Tuning an antibody Fv against an acyl carrier protein

The starting design is an antibody Fv whose VH and VL loops rest on a largely helical acyl carrier protein from Hyphomicrobiales. All structures and outcomes here are computed, and none has been tested by experiment.

Target: MQLYDVVAGVLKIDPSDLCEQSNALNTPNWDSLRHIELMLAVETTFGANFSMAEMVSMQDLGDMRKLLEVKGVKFDDSEPIRLSA

Starting design: VH: EVQLVESGGVVVQPGGSLRLSCAASGFTFSRNLMSWVRQAPGKGLEWVSLISWNEGFAYYADSVKGRFTISRDNSKNSLYLQMSSLRAEDTALYYCASISLEIEEGEIDVMAVWGKGTTVTVSS VL: DIQMTQSPSSLSASVGDRVTITCQASQVIRYFLNWYQQKPGKAPKLLIYDASNLLTGVPSRFSGSGSGTDFTFTISSLQPEDIATYYCQQDYKAPLTFGPGTKVDIK

In silico complex, binder last:
Amino acid sequence: MQLYDVVAGVLKIDPSDLCEQSNALNTPNWDSLRHIELMLAVETTFGANFSMAEMVSMQDLGDMRKLLEVKGVKFDDSEPIRLSA
Amino acid sequence: EVQLVESGGVVVQPGGSLRLSCAASGFTFSRNLMSWVRQAPGKGLEWVSLISWNEGFAYYADSVKGRFTISRDNSKNSLYLQMSSLRAEDTALYYCASISLEIEEGEIDVMAVWGKGTTVTVSS
Amino acid sequence: DIQMTQSPSSLSASVGDRVTITCQASQVIRYFLNWYQQKPGKAPKLLIYDASNLLTGVPSRFSGSGSGTDFTFTISSLQPEDIATYYCQQDYKAPLTFGPGTKVDIK
């Protein structure tokens, strides 16, 4: 499973436009409603759950990936991790 | 030293307005979730409001919705609570709180910082 | 809104006793339950995050467990400095809500 594909699917953008620093301030279509949809999609896809504090404290997708890893999600080496856009 | 210092609590009449401030020092303010929690005399804790690091999300307890507005100024390391239409039941000690989640080496490190509070009294 | 209840409302115990406090949510909150300690005249202090994770610097005599709607907070050996009111708090959904508190005294 690839994080960028899940996020891009909800936001209706190209996954190649995402990086670890992508967030609601710098990413098209990422408003508060889509954020809720995105969080639900991530929870469903990866079998994880977020608290309110976790949901609203994340700075970017890099934080989301780290949090998912702490929750036991394993990302394979096939996803091209981009540190910046 | 990590510190939150609330100010602005005074005696005010019912229907009045008041702005509380919270000054942060000793940590990176611009990355923290900030919250207001109040405690009426002799009562338990009541969450009032929270605001995200980028102000994109603000949430309120039902008891204060439409009357209170949370805001932050990251350039001044400050959190605010604008209160209006104050009622006797808003009388409380108001705490400022900061929650941060640091994710390092596959672990979540949670830091919670609370101020000492500022007292708001709504009385005629 | 998610209502939180705690039991008991107060207790007295001897130094060295095991103390157990329960917390119940009115709807499923998974494991998103925090425990706070408030000593008389002081600000609250977060002890336990996500039902069971102790914050750094919290003594190991404190523990928490549970998920869903039913949660337990335990002090394995009560110490004089543990005199406080203990609050559970859910942070699964806004509005965030605290339990009514459990006052713990030494008899």

Residues are numbered sequentially along each chain. Target M52 lies between VH Y59 and VL L96, and its backbone hydrogen-bonds to that of VL D91. On one side, CDR-H2 covers target L25, S32, H35 and Q59. On the other, CDR-L1 meets target N49 to S51, while CDR-H3 reaches the helix bearing K66, L67 and V70. Each step is compared with the reference, the best design so far.

The first step makes two replacements: L to P at position 50 of VH and F to Y at position 32 of VL. The leucine grazes target M52 and V56, and the phenylalanine packs against target N49, F50 and S51. The pair is predicted to destabilize the complex, and no reliable binding pose emerges. Proline may distort the strand leading into CDR-H2, but either replacement could be responsible.

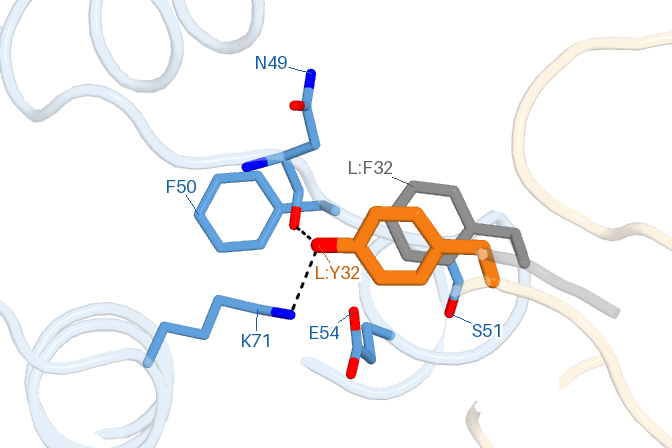
F to Y at VL position 32 near target N49, F50 and S51, with the old side chain gray, the new one orange and the target's residues blue. The close-ups each come from a single predicted structure, whose polar contacts are dashed; only those that persist from model to model count as bonds in the text.

The next step changes that same ring alone, F to I at position 32 of VL. This design is a poorer predicted binder. Isoleucine keeps target N49 and S51 but loses F50, and new contacts from VH L50 and VL D91 do not compensate. A flat ring probably covers this stretch better than a short, branched side chain.

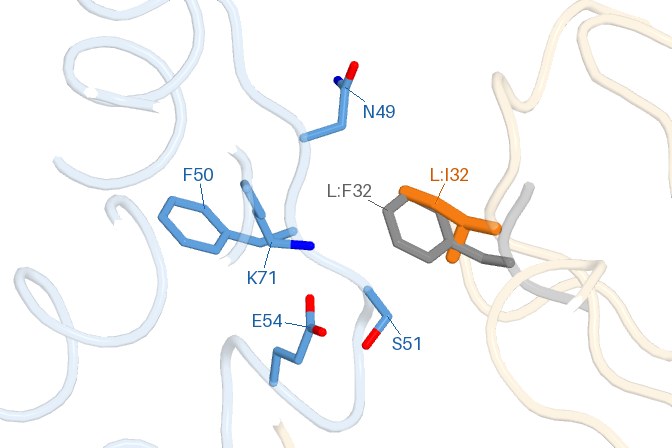
F to I at VL position 32, beside target N49, F50 and S51.

R to K at position 31 of VH is then paired with Y to D at position 92 of VL. The arginine lies against target Q59 and bonds to it through the backbone, while the tyrosine brushes target F50 and M52. The result is expected to be a stronger binder and becomes the reference. Lysine preserves the Q59 contacts, aspartate only skims M52, and VL D91 gains a hydrogen bond to the backbone of target A53. Removing the bulky tyrosine may let CDR-L3 settle, although neither replacement is tested alone.

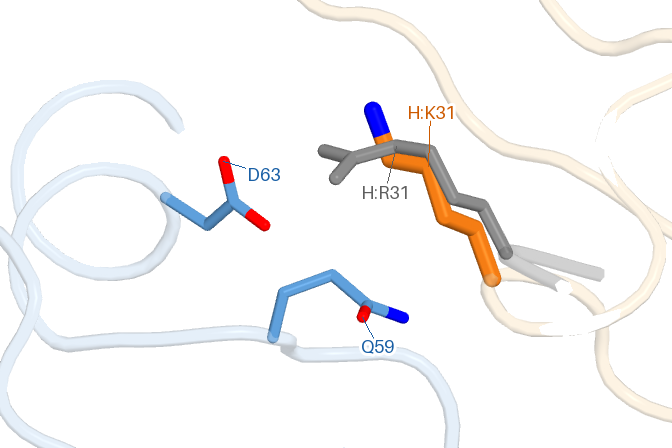
R to K at VH position 31, with target Q59 and D63.

Two VH replacements follow, K to Y at position 31 and L to W at position 101. The lysine holds target Q59, and the leucine rests on target A53 and E54. The design comes out behind in the prediction. Tryptophan reaches target S57, but the hydrogen bonds to Q59 and A53 disappear, as does the packing of VH L33 on target V56. One or both large rings may push neighboring residues out of place.

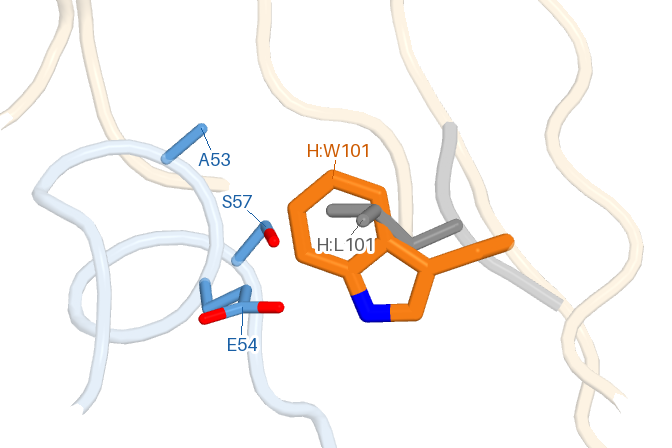
L to W at VH position 101, facing target A53, E54 and S57.

G to Q at position 106 of VH alters a residue that scarcely reaches target V70. Predicted binding is essentially unchanged. Glutamine stays just as peripheral, and VL Y31 loses its hydrogen bond to target K71 at no evident cost.

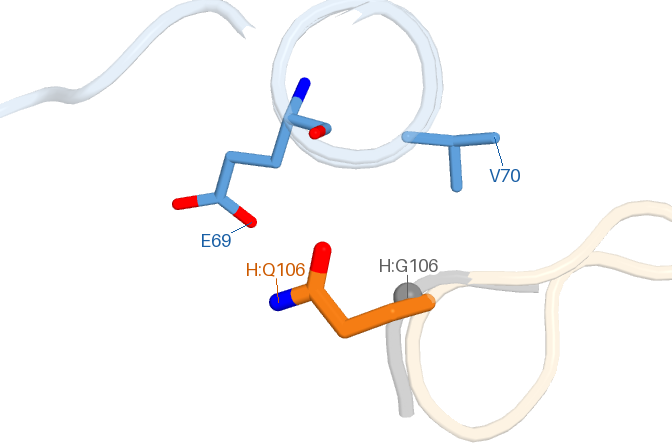
G to Q at VH position 106, near target E69 and V70.

The same glycine is replaced again, G to V at position 106 of VH, along with S to I at position 52 of VH, where serine sits against target V56. This is predicted to diminish binding. Isoleucine still meets V56 and valine remains marginal, but VH W53 shifts toward target A24 and H35, giving up Q59 and its hydrogen bond to the M58 backbone. Crowding by the adjacent isoleucine is a plausible cause, though valine may contribute.

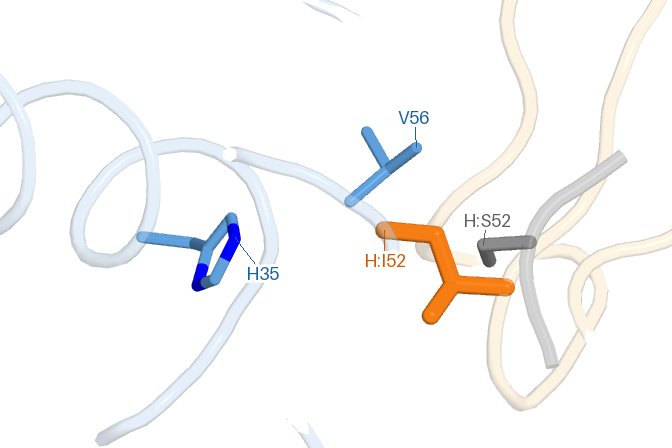
S to I at VH position 52, with target H35 and V56.

Next come F to Y at position 57 and L to K at position 101, both in VH. The phenylalanine covers target S32, H35, I36 and V56, and the leucine touches target A53 and E54. The prediction stays about level. Tyrosine hydrogen-bonds to H35 and lysine forms a salt bridge with E54, but their packing on I36, V56 and A53 is lost. The polar gains may simply offset the nonpolar losses.

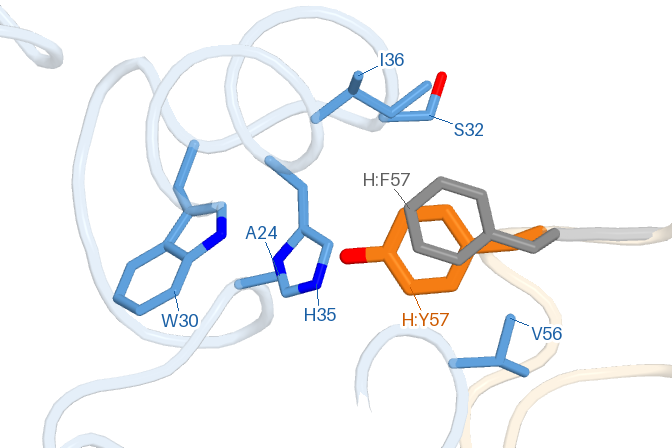
F to Y at VH position 57, among target S32, H35, I36 and V56.

F to Y at position 32 of VL returns, now with E to M at position 107 of VH. The phenylalanine lies along target N49 to S51, and the glutamate grazes target V70. The design is expected to be a weaker binder. Methionine adds no contact, while tyrosine keeps the packing and adds hydrogen bonds to target K71 and the backbone of N49 and F50. These contacts do not explain the decline, although burying a hydroxyl can cost more than its bonds repay.

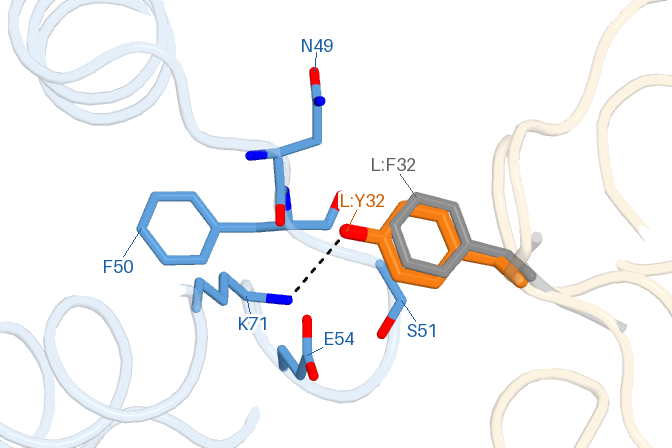
F to Y at VL position 32, with target N49, F50, S51 and K71.

I to Y at position 103 of VH changes a residue that packs on target K66 and L67. This single replacement is predicted to boost binding and enters the reference. Tyrosine retains that packing and extends to target D63. Its broad ring and polar tip probably suit a helix face that mixes charged and nonpolar side chains.

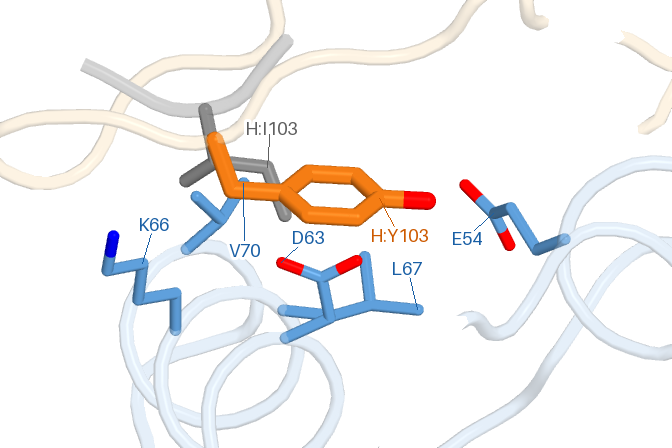
I to Y at VH position 103, against target D63, K66, L67 and V70.

G to M at position 56 and A to I at position 58 are then made in VH. The glycine only approaches target S32, and the alanine has no lasting target contact. The pair is predicted to stabilize the complex, and both are carried forward. Methionine spreads over target A24, D31, S32 and H35, and VL Y49 gains a hydrogen bond to target S51. Filling empty space may help, but so might isoleucine, which stays off the target and could support the loop.

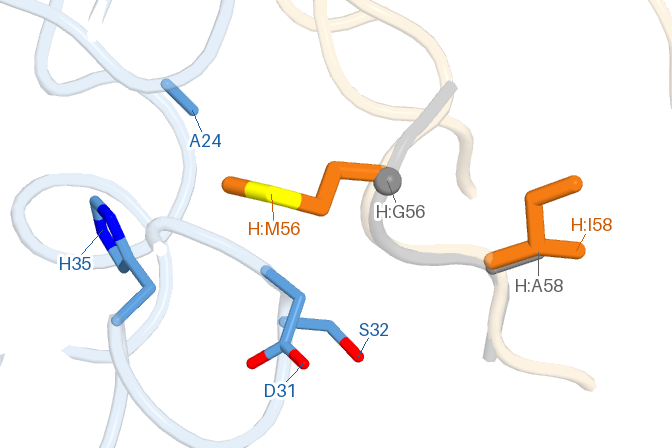
G to M at VH position 56 and A to I at VH position 58, near target A24, D31, S32 and H35.

Another step joins S to Q at position 100 of VH, which makes no persistent target contact, with L to F at position 96 of VL, which packs on target M52. Predicted binding holds steady. Glutamine remains uninvolved, while phenylalanine adds target A53 and VL gains backbone hydrogen bonds. VH L33 and L101 lose A53, however, suggesting a trade between the chains.

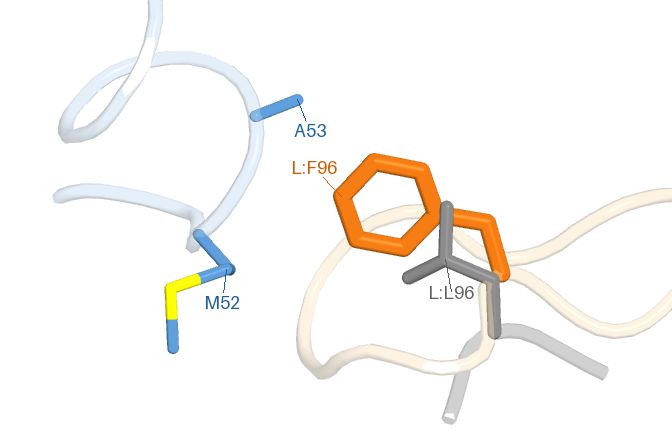
L to F at VL position 96, beside target M52 and A53.

N to D at position 54 of VH accompanies R to H at position 30 of VL. The asparagine skims target A24 and L25, while the arginine forms a salt bridge with target E43 and a hydrogen bond with N49. The design ties with the reference in the prediction. Aspartate grazes L25 and histidine merely packs on N49. The salt bridge seems dispensable, although new backbone bonds from CDR-L3 may mask its loss.

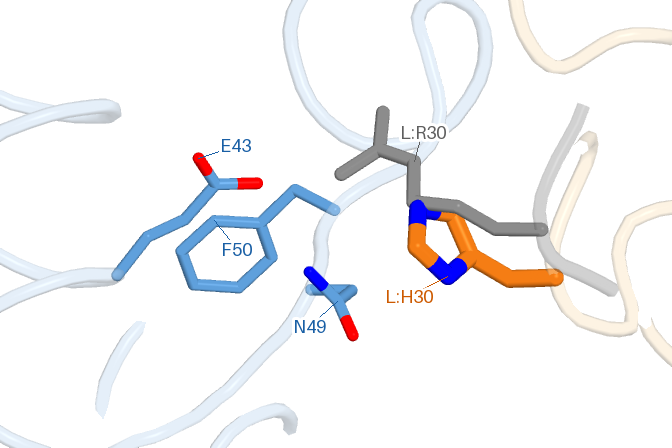
R to H at VL position 30, with target E43, N49 and F50.

L to F at position 96 of VL, against target M52, is now made alone. Predicted binding barely moves. The ring again gains target A53 as VH L33 and L101 lose it, so this replacement suffices to produce the trade.

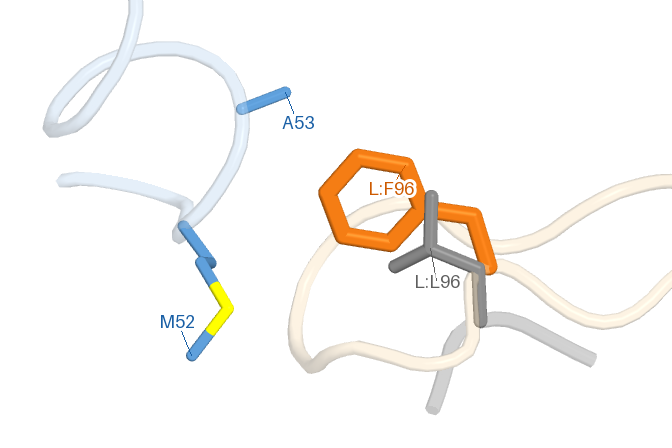
L to F at VL position 96, facing target M52 and A53.

The same L to F at position 96 of VL is combined with E to G at position 105 of VH, a residue with no regular target contact. The prediction is again level. The exchange around target A53 recurs and glycine stays clear of the target, so the glutamate appears to matter little.

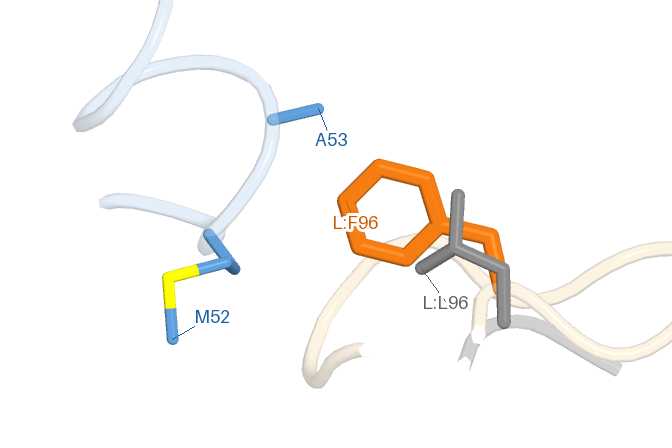
L to F at VL position 96, next to target M52 and A53.

Y to M at position 103 of VH is paired with F to I at position 32 of VL. In this reference the tyrosine covers target D63, K66, L67 and V70, and the phenylalanine spans target N49 to S51. The design is a poorer predicted binder. Methionine keeps the tyrosine's partners, but isoleucine retains only S51. Since that isoleucine was unfavorable alone, it is the likelier cause, and the effect of methionine remains unresolved.

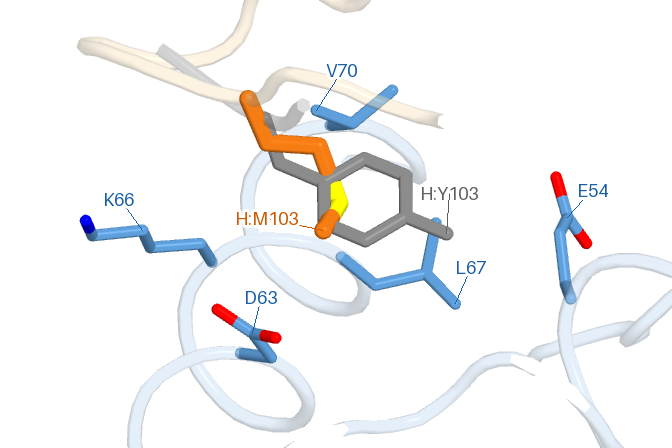
Y to M at VH position 103, along target D63, K66, L67 and V70.

E to R at position 107 of VH and A to L at position 94 of VL change residues that lightly touch target V70 and M52, respectively. No clear difference is predicted. Arginine stays peripheral, and leucine packs on M52 while VH Y59 loses it, apparently exchanging one partner for another. VL R30 also loses its salt bridge.

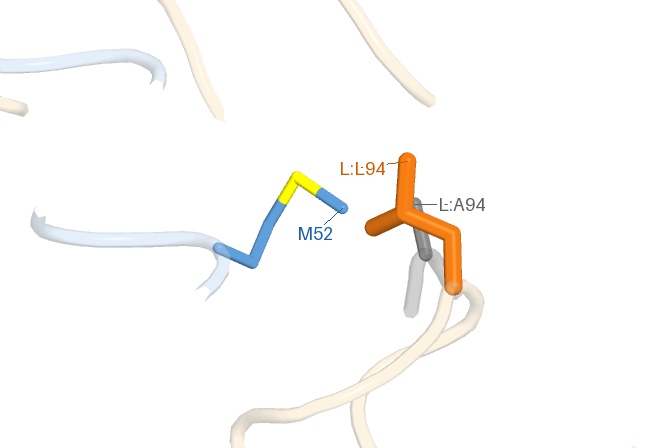
A to L at VL position 94, beside target M52.

M to I at position 56 of VH comes with R to N at position 30 of VL. The methionine covers target A24, D31, S32 and H35, and the arginine bonds to target E43 and N49. The result is a comparable predicted binder. Isoleucine keeps only S32, asparagine hardly reaches N49, and CDR-L3 gains backbone bonds. Methionine's wide reach therefore seems inessential, which leaves the source of the earlier gain open.

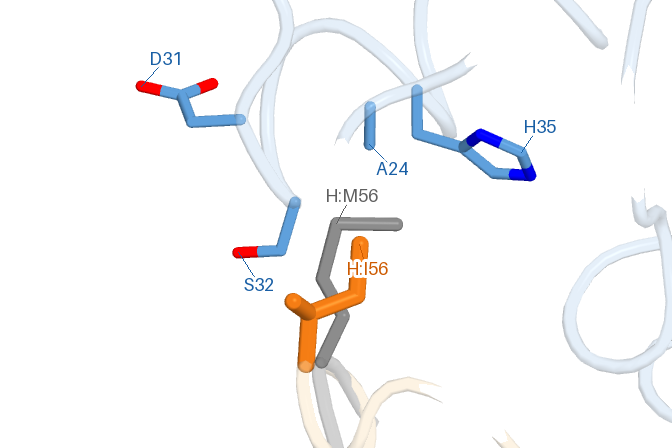
M to I at VH position 56, near target A24, D31, S32 and H35.

F to E at position 57 of VH is made with D to E at position 92 of VL. The ring lies on target S32, H35, I36 and V56, and the aspartate grazes target M52. Predicted binding is much the same. The VH glutamate loses I36 but packs on H35 and V56 and hydrogen-bonds to S32, while the VL glutamate stays marginal. This partly polar patch seems not to require a ring.

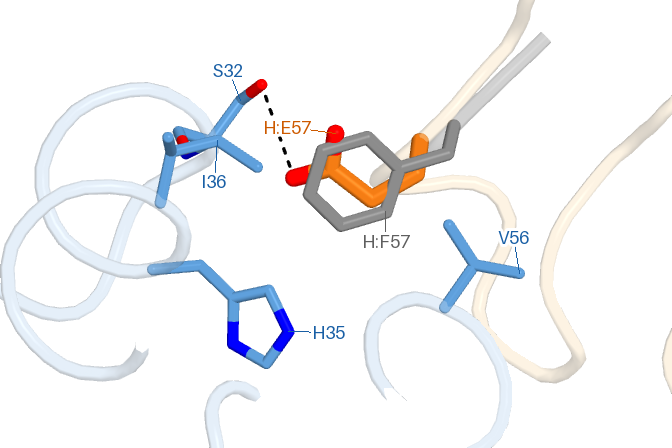
F to E at VH position 57, with target S32, H35, I36 and V56.

The best design carries K31, M56, I58 and Y103 in VH and D92 in VL. It is expected to be a far stronger binder than the start, and its interface is predicted with confidence.

Final design: VH: EVQLVESGGVVVQPGGSLRLSCAASGFTFSKNLMSWVRQAPGKGLEWVSLISWNEMFIYYADSVKGRFTISRDNSKNSLYLQMSSLRAEDTALYYCASISLEYEEGEIDVMAVWGKGTTVTVSS VL: DIQMTQSPSSLSASVGDRVTITCQASQVIRYFLNWYQQKPGKAPKLLIYDASNLLTGVPSRFSGSGSGTDFTFTISSLQPEDIATYYCQQDDKAPLTFGPGTKVDIK

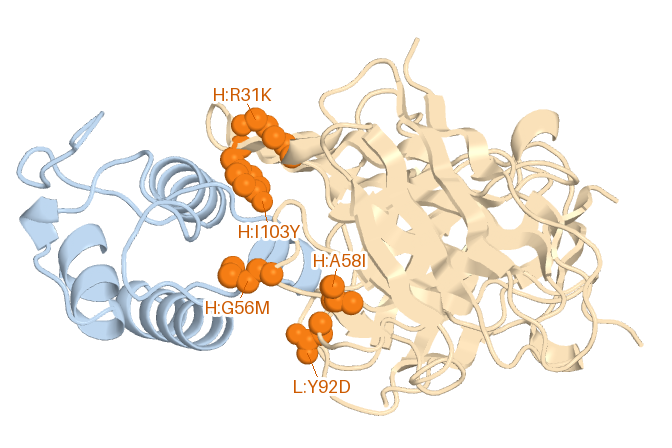
The whole final complex, with the target pale blue, the binder pale orange and the side chains that differ from the start as orange spheres.

Against this target, the predictions favor phenylalanine at VL 32 for target N49 to S51, and tyrosine over isoleucine at VH 103 for the helix face from D63 to V70. They favor keeping target M52 enclosed by VH Y59 and leucine or phenylalanine at VL 96, with VL D91 bonded to the target backbone. VH W53 is best left against target M58 and Q59, with a small serine beside it at VH 52. Lysine at VH 31 with aspartate at VL 92, and nonpolar side chains at VH 56 and 58, are supported as pairs. VL 30 and VH 57 tolerate varied chemistry, and extra hydrogen bonds or salt bridges do not reliably improve predicted binding. The clearest thing to avoid is isoleucine at VL 32. Tyrosine there, proline at VH 50, isoleucine at VH 52 and large rings at VH 31 and 101 also warrant caution, though each is seen only alongside another replacement.